# Antibody Fv replacements against CLIP-associating protein 1-like

The target was CLIP-associating protein 1-like from Neognathae, possibly a single domain of it.

Target sequence: MEPAGMDYFCDQVQQKDVGRRMQVGQELLEYLSDPARSSDLEQDQQRLDKVIDELTGWVNSSNFKVALLGLDVLGAFVDRLSGRFKPYIGTVLLPLIDRMGDAKDQVREQAQNLILKLMDEAAPPM

Starting Fv, numbered sequentially along each chain: VH: EVQLQQSGTVLARPGTSVKMSCKASGYKRHLVDIHWVKQRPGQGLEWIGSILTFSGKTNYKQKFKGKAKLTAVTSASTAYMEVNSLTNEDSAVYYCTRAYFSIFGFYWGQGTLVTVSA VL: DIQMTQTTSSLSASLGDRVTIGCRASQDLDDLLNWYQQKPDGAVRLLIYYENFLRSGVPSRFSGSGSGTHFSLTISNLEQEDIGTYFCHQAYSSLWTFGSGTKLEIK

This is the structural model for those sequences.
Amino acid sequence: MEPAGMDYFCDQVQQKDVGRRMQVGQELLEYLSDPARSSDLEQDQQRLDKVIDELTGWVNSSNFKVALLGLDVLGAFVDRLSGRFKPYIGTVLLPLIDRMGDAKDQVREQAQNLILKLMDEAAPPM
Amino acid sequence: EVQLQQSGTVLARPGTSVKMSCKASGYKRHLVDIHWVKQRPGQGLEWIGSILTFSGKTNYKQKFKGKAKLTAVTSASTAYMEVNSLTNEDSAVYYCTRAYFSIFGFYWGQGTLVTVSA
Amino acid sequence: DIQMTQTTSSLSASLGDRVTIGCRASQDLDDLLNWYQQKPDGAVRLLIYYENFLRSGVPSRFSGSGSGTHFSLTISNLEQEDIGTYFCHQAYSSLWTFGSGTKLEIK
Repeated sequence: MEPAGMDYFCDQVQQKDVGRRMQVGQELLEYLSDPARSSDLEQDQQRLDKVIDELTGWVNSSNFKVALLGLDVLGAFVDRLSGRFKPYIGTVLLPLIDRMGDAKDQVREQAQNLILKLMDEAAPPM
Repeated sequence: EVQLQQSGTVLARPGTSVKMSCKASGYKRHLVDIHWVKQRPGQGLEWIGSILTFSGKTNYKQKFKGKAKLTAVTSASTAYMEVNSLTNEDSAVYYCTRAYFSIFGFYWGQGTLVTVSA
Repeated sequence: DIQMTQTTSSLSASLGDRVTIGCRASQDLDDLLNWYQQKPDGAVRLLIYYENFLRSGVPSRFSGSGSGTHFSLTISNLEQEDIGTYFCHQAYSSLWTFGSGTKLEIK
């Protein structure tokens, strides 16, 4: 059986069910953590753009578990894409800033961690 | 697969210090938040504290403030814990653990056994 | 500090049984409650995170339930490999606390 790829993830991140989002997010974390598994990540730029855009919607979710997982998966994209994540910083920045004011410590801490990660990727090498 | 490799068994005398390590290996780009946990023989898990490796910010359970010191060398993907003024009560297995992103306790080291005896 | 209470310190059951291990928190955790298994050799692994989400690779016979301050880990169809000690853990606060553990033995 072939492992799930971006065709699958692009379709699945659009699901609104909380349980389904939690499962898909965990699958994405595993996929992104292995460059050999995720070799198809950038074959279709429109799919990649759509997946990252949908995950921004997860960060805006009223369900804090979905928001946390969205932050995690975006962080995994930052790690996997490194400098190639730069075009998406503008898209993700406002949801991240909003979550810096979240009532839950875990959401604020994860938003802060992702912002720090993005600043590290945006900074020129010294 | 990410693994946390901890330093080996320590036999120590009372009044001395021990410094142990926790190194992330496998495919990972950075070390973010490392937590340390103590387990005395036949007892449960006791949280010691944590370190956010980018800033060096630490957080300690009150009883371990001044007793344990957490540091990290991010370029080496390694966190350290030093326990000072050792007594028999410090004889334990010490674990490091970290998140897989925000899923806490996802990765655990194998533990470092510290035995303190006169 | 948030207290985590596991009133059952040890539990003996037969292969194929269904067991439930309880955990109570001194305050509402917003389901930021995890379950770990410690094998007899000392190895610790995550089973359940955020109250009821199963870690990838953990058998589906493990499940979590509860909310607020009362939580349960259920193990269906016990197998020999399930021997170990089970800990609940709150990550609601940056000052983590664990339950005292429930040791599971197969008779």

All structures and binding outcomes here came from computational prediction, not measurement.

## Heavy-chain Ser102Ala and light-chain Asp31Tyr

Heavy-chain Ser102 in CDR-H3 hydrogen-bonded to target Asp72 through both side chain and backbone, while light-chain Asp31 in CDR-L1 formed a salt bridge with target Lys65. Replacing both was predicted to be very harmful, and the starting design remained the current lead. No reliable pose emerged. Losing the hydroxyl, the negative charge or both may have removed important polar anchors.

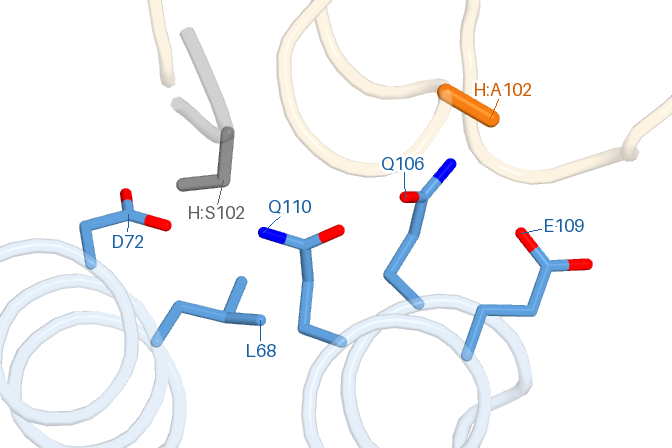
Heavy-chain Ser102Ala laid onto the earlier pose near target Asp72 and Gln110, with the old side chain gray, the new one orange and target residues blue. These views use one predicted model apiece and draw its polar contacts as dashes; the text follows the consensus of the predictions, so the two can differ.

## Heavy-chain Leu31Phe/Leu52Tyr

Leu31 in CDR-H1 had no persistent target contact, and Leu52 in CDR-H2 only grazed target Asn113. Predicted affinity increased, making this candidate the current lead. Tyr52 rested against Asn113 and Phe31 brushed target Lys117, so the larger rings probably reached surface the leucines could not. Heavy-chain Phe54 also met target Asp120, and heavy-chain Tyr107 hydrogen-bonded to target Ser33.

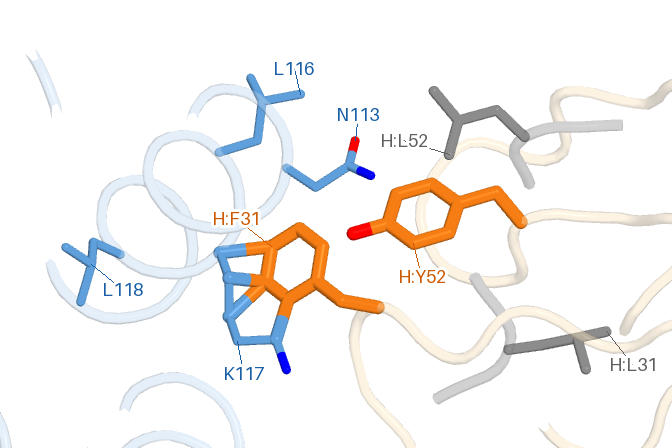
Heavy-chain Leu31Phe/Leu52Tyr beside target Asn113, Leu116 and Lys117.

## Heavy-chain Phe101Arg and light-chain Phe53Leu

Heavy-chain Phe101 lay against target Asp72, Gln110 and Asn113, with backbone hydrogen bonds to the first two. Light-chain Phe53 in CDR-L2 touched target Met22. The pair was computed to be strongly unfavorable and was dropped. The complex could not be modelled with confidence. Despite the nearby aspartate, a flexible, charged arginine may have substituted poorly for the ring, though the leucine could have contributed.

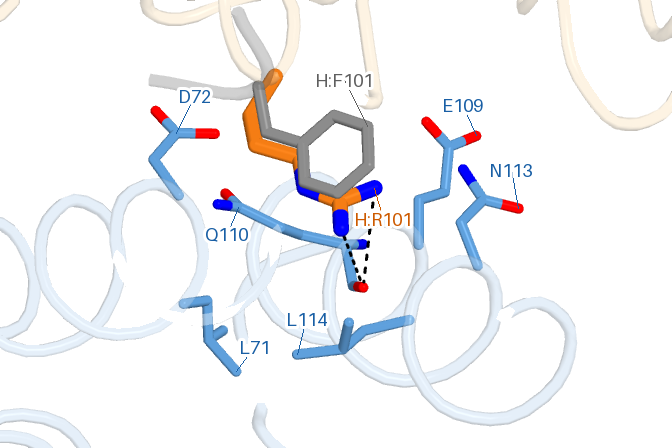
Heavy-chain Phe101Arg among target Asp72, Gln110 and Asn113.

## Heavy-chain Tyr107Leu and light-chain Asp30Ser/Ser56Arg

Heavy-chain Tyr107 hydrogen-bonded to target Ser33. Light-chain Asp30 touched target Phe64 and paired with target Lys104, while the backbone of light-chain Ser56 bonded to target Gln26. These replacements were predicted to impair binding severely, leaving the lead unchanged. The Fv found no dependable placement, perhaps because leucine could not supply the hydrogen bond, nor serine the salt bridge.

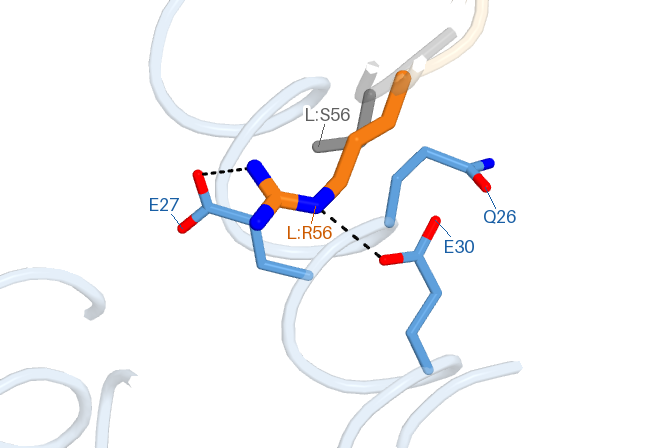
Light-chain Ser56Arg near target Gln26, Glu27 and Glu30.

## Heavy-chain Ser102Ala/Ile103Asp and light-chain Phe53Leu

Heavy-chain Ser102 bonded to target Asp72 and touched target Leu68, and neighboring Ile103 skimmed target Leu29, Leu69 and Asp72. Light-chain Phe53 contacted target Met22. Predicted affinity decreased sharply, and the candidate was set aside. Its pose was unresolved. Besides removing the serine hydroxyl, it put a carboxylate near leucines and another aspartate, a likely mismatch.

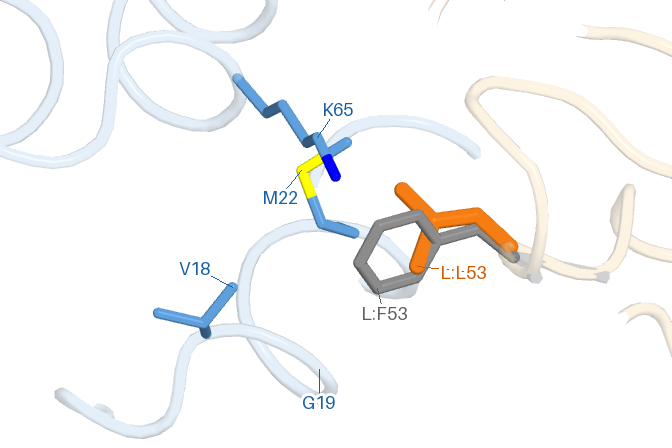
Light-chain Phe53Leu laid onto the earlier pose beside target Met22 and Lys65.

## Heavy-chain Tyr27Leu/Tyr100Val and light-chain Tyr49His

Heavy-chain Tyr27 and Tyr100 touched target Ser33 and Leu29, respectively. Light-chain framework residue Tyr49 lay against target Gln26 and hydrogen-bonded to the backbone of target Met22. Exchanging all three was predicted to be highly harmful, so the tyrosines stayed. No trustworthy arrangement appeared, possibly because the shorter side chains could not reach this stretch of helix.

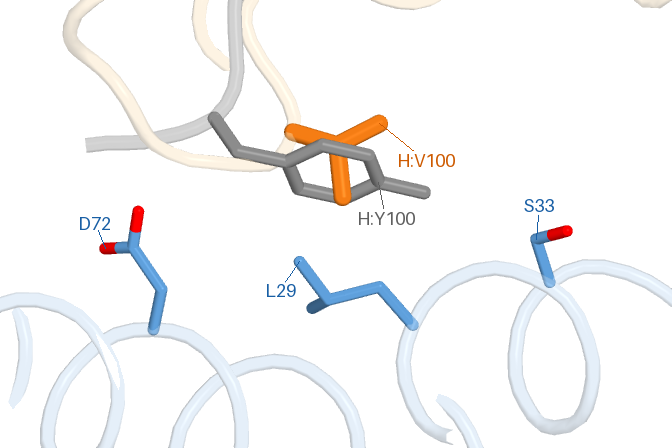
Heavy-chain Tyr100Val near target Leu29, Ser33 and Asp72.

## Heavy-chain Phe31Gln/Ser102Ile and light-chain Phe53Asn

Heavy-chain Phe31 brushed target Lys117, heavy-chain Ser102 engaged target Leu68 and Asp72, and light-chain Phe53 touched target Met22. The combination was computed to be unfavorable and was not kept. Gln31 reached target Asp79 and made a backbone hydrogen bond to Lys117, and Asn53 still met Met22. Ile102, however, had no lasting target contact, suggesting that a bulky, nonpolar residue suited the Asp72 site poorly.

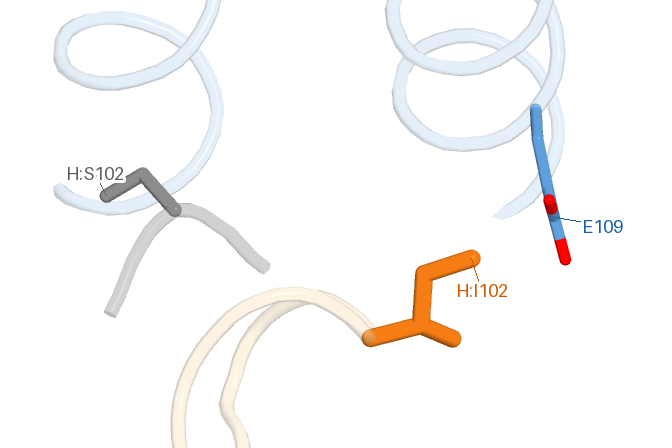
Heavy-chain Ser102Ile near target Glu109, with the old binder laid onto the new pose.

## Heavy-chain His30Ala and light-chain Leu32Phe/Phe53Ile

Heavy-chain His30 made no consistent target contact. Light-chain Leu32 touched target Gln106, and light-chain Phe53 touched target Met22. This candidate was predicted to impair binding greatly, and the current lead stood. Its binding geometry was uncertain, and the earlier contacts did not explain so large a loss.

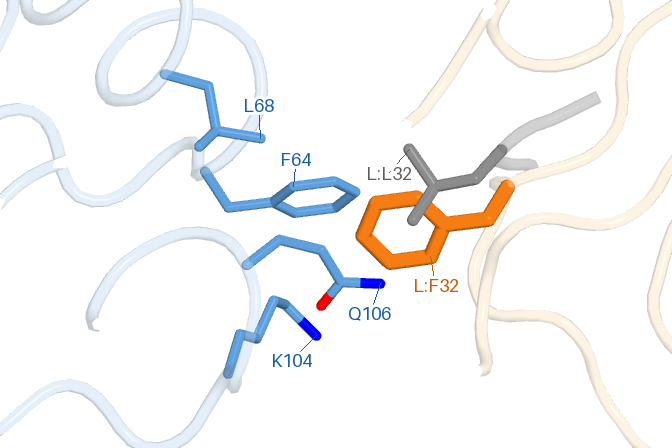
Light-chain Leu32Phe among target Phe64, Leu68, Lys104 and Gln106.

## Light-chain Leu32Gly/Ser56Arg

Leu32 leaned on target Gln106, while Ser56 bonded to target Gln26 through its backbone. A steep decrease in predicted affinity ruled out the pair. No credible pose was obtained. Glycine may have removed packing and loosened CDR-L1. Arginine at 56 had now appeared in two unfavorable candidates despite the nearby target glutamates, but never alone.

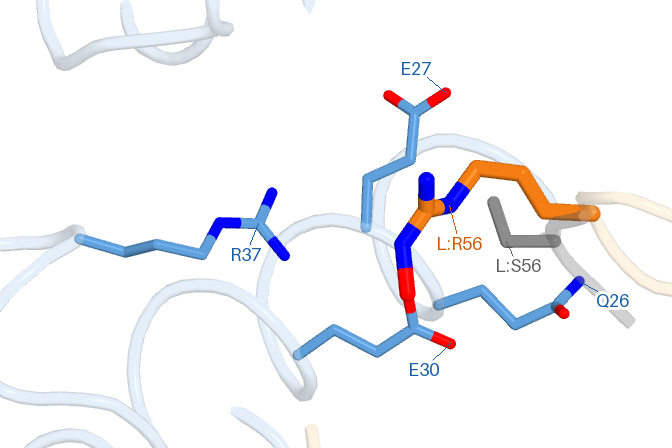
Light-chain Ser56Arg with target Gln26, Glu27, Glu30 and Arg37.

## Heavy-chain Tyr52Leu/Phe104Tyr and light-chain Tyr50Phe

Heavy-chain Tyr52 contacted target Asn113, heavy-chain Phe104 had no stable target partner, and light-chain Tyr50 lay against target Met22 and Lys65. Together the replacements were predicted to be harmless but no real gain, so the lead was retained. Leu52 still touched Asn113, Tyr104 hydrogen-bonded to target Asp72, and Phe50 added target Leu68. Heavy-chain Phe54 lost target Asp120, so gains and losses may have cancelled.

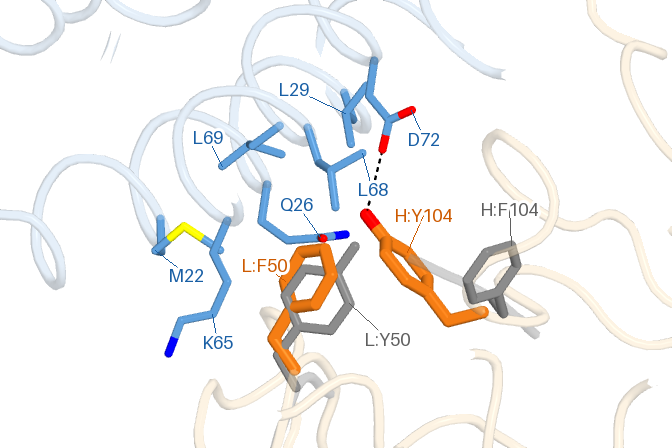
Light-chain Tyr50Phe and heavy-chain Phe104Tyr near target Met22, Lys65, Leu68 and Asp72.

## Heavy-chain Ser55Asn/Phe104Leu and light-chain Ser56Tyr

Neither heavy-chain residue held a steady target contact, and light-chain Ser56 offered a backbone hydrogen bond to target Gln26. The set was predicted to improve binding and became the current lead. In a shifted pose, Tyr56 lay against target Leu29 and Glu30, Leu104 grazed target Gln106, and Asn55 remained unengaged. Heavy-chain Phe31 and Tyr52 gained hydrogen bonds to target Asn113. The new ring and the shift plausibly outweighed an approach of like charges, heavy-chain Asp33 and target Glu109.

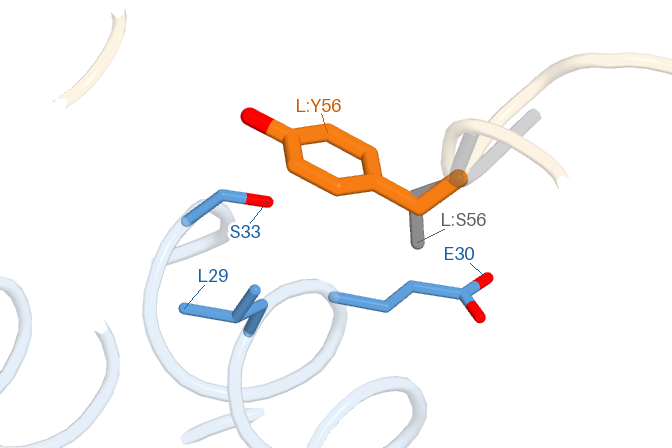
Light-chain Ser56Tyr beside target Leu29, Glu30 and Ser33, with the old binder laid onto the new pose.

## Heavy-chain Phe54Ile/Ser102Thr

Phe54 now rested on target Leu116. Ser102 hydrogen-bonded to target Asp72 and, through its backbone, to target Gln106 and Gln110 as well. These replacements were computed to be markedly unfavorable and were discarded. Thr102 kept the Asp72 bonds but lost those to the glutamines. The pose moved, and both Ile54 and heavy-chain Phe31 lost Leu116. Weaker hydrophobic packing, crowding by threonine's methyl group or both may have been responsible.

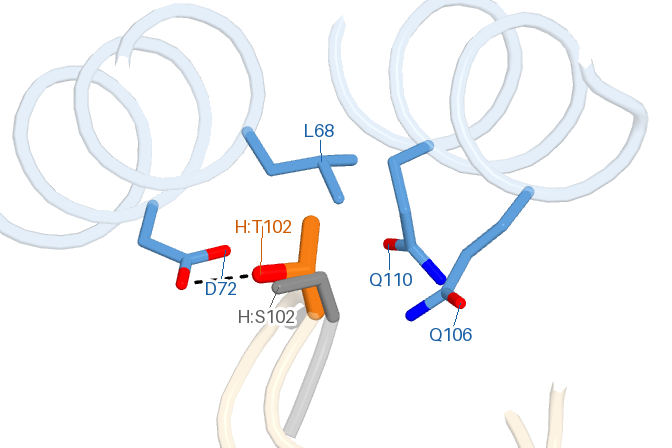
Heavy-chain Ser102Thr among target Leu68, Asp72, Gln106 and Gln110.

## Heavy-chain Lys28Arg/Phe101Leu/Leu104Phe

Lys28 had no regular target contact, Phe101 covered target Asp72, Gly75 and Ala76, and Leu104 lightly touched target Gln106. Predicted affinity decreased, so the lead did not change. Leu101 moved toward target Leu71 and Gln110, while Arg28 and Phe104 found no steady partners. As the pose shifted, heavy-chain Phe31 lost target Asn113 and Leu116. A flat ring probably fitted better over the small Gly75 and Ala76.

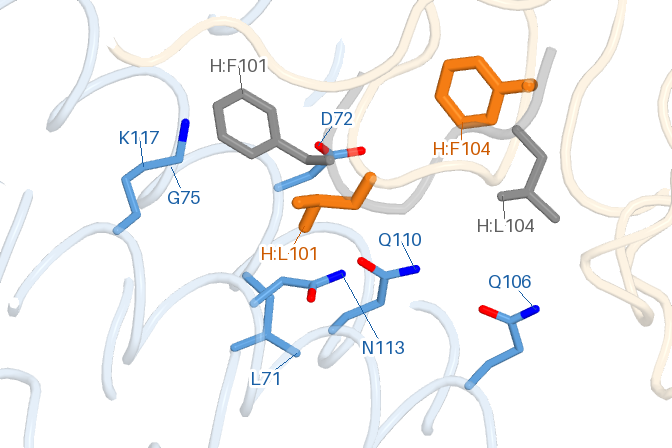
Heavy-chain Phe101Leu/Leu104Phe near target Leu71, Asp72, Gly75 and Gln110.

## Light-chain Asp31Glu/Leu32Phe/Phe53Ile

Asp31 formed a salt bridge with target Lys65, Leu32 touched target Phe64, and Phe53 contacted target Met22 and Gln26. The candidate was predicted to be helpful and took over as the current lead. Glu31 preserved the salt bridge and reached Phe64. Phe32 spread across target Phe64, Leu68, Lys104 and Gln106, while Ile53 met Met22 and Lys65. Broader packing with the charge retained was the likely benefit. Leu32Phe/Phe53Ile had fared badly alongside heavy-chain His30Ala in an earlier lead, so its effect seemed to depend on context.

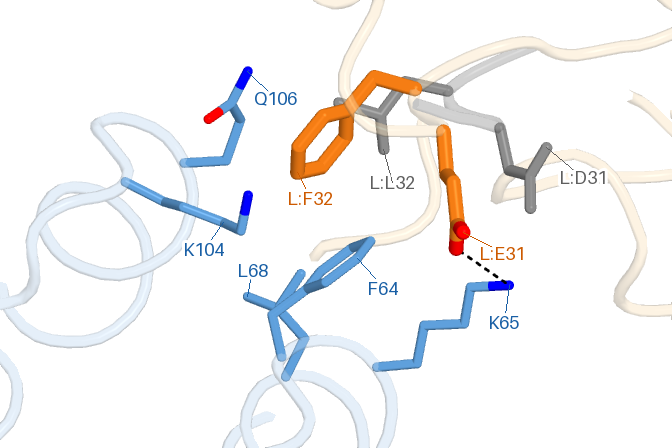
Light-chain Asp31Glu/Leu32Phe beside target Phe64, Lys65, Leu68, Lys104 and Gln106.

## The final design and the target's preferences

The last candidate was the best overall, with a confidently modelled interface and predicted binding far better than the start. It carried heavy-chain Leu31Phe/Leu52Tyr/Ser55Asn/Phe104Leu and light-chain Asp31Glu/Leu32Phe/Phe53Ile/Ser56Tyr.

Final Fv: VH: EVQLQQSGTVLARPGTSVKMSCKASGYKRHFVDIHWVKQRPGQGLEWIGSIYTFNGKTNYKQKFKGKAKLTAVTSASTAYMEVNSLTNEDSAVYYCTRAYFSILGFYWGQGTLVTVSA VL: DIQMTQTTSSLSASLGDRVTIGCRASQDLDEFLNWYQQKPDGAVRLLIYYENILRYGVPSRFSGSGSGTHFSLTISNLEQEDIGTYFCHQAYSSLWTFGSGTKLEIK

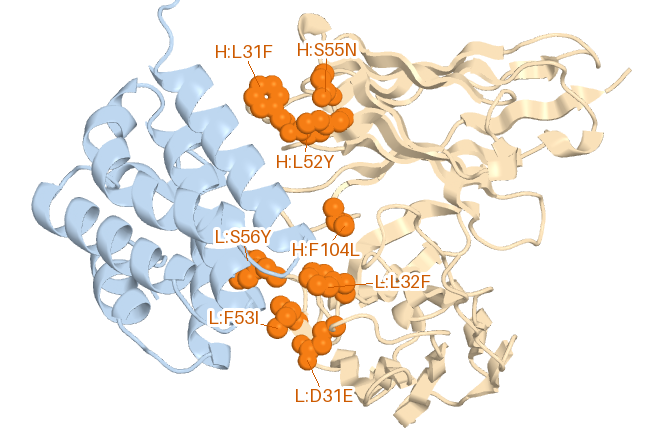
The final complex, with the target pale blue, the binder pale orange and side chains differing from the start as orange spheres.

No replacement was tested alone, so individual preferences remained inferences. On the heavy chain, the predictions favored a small hydroxyl-bearing Ser102 at target Asp72, beside aromatic Tyr100 and Phe101 covering target Leu29, Gly75 and Ala76. They also favored rings at heavy-chain 31 and 54 against target Leu116. Heavy-chain Tyr52 bonded to target Asn113, although a candidate with leucine there scored about the same.

On the light chain, they favored acidic residues at 30 and 31 for target Lys104 and Lys65, with Phe32 over target Phe64 and Leu68. Nonpolar Ile53 suited target Met22, and Tyr49 and Tyr56 suited the surface around target Gln26 and Glu30.

The predictions argued against candidates that replaced heavy-chain Ser102, gave up the rings at heavy-chain 54, 100 or 101, or removed the CDR-L1 negative charges. The same held for glycine at light-chain 32, aspartate at heavy-chain 103, and arginine at heavy-chain 101 or light-chain 56, even with target acids nearby.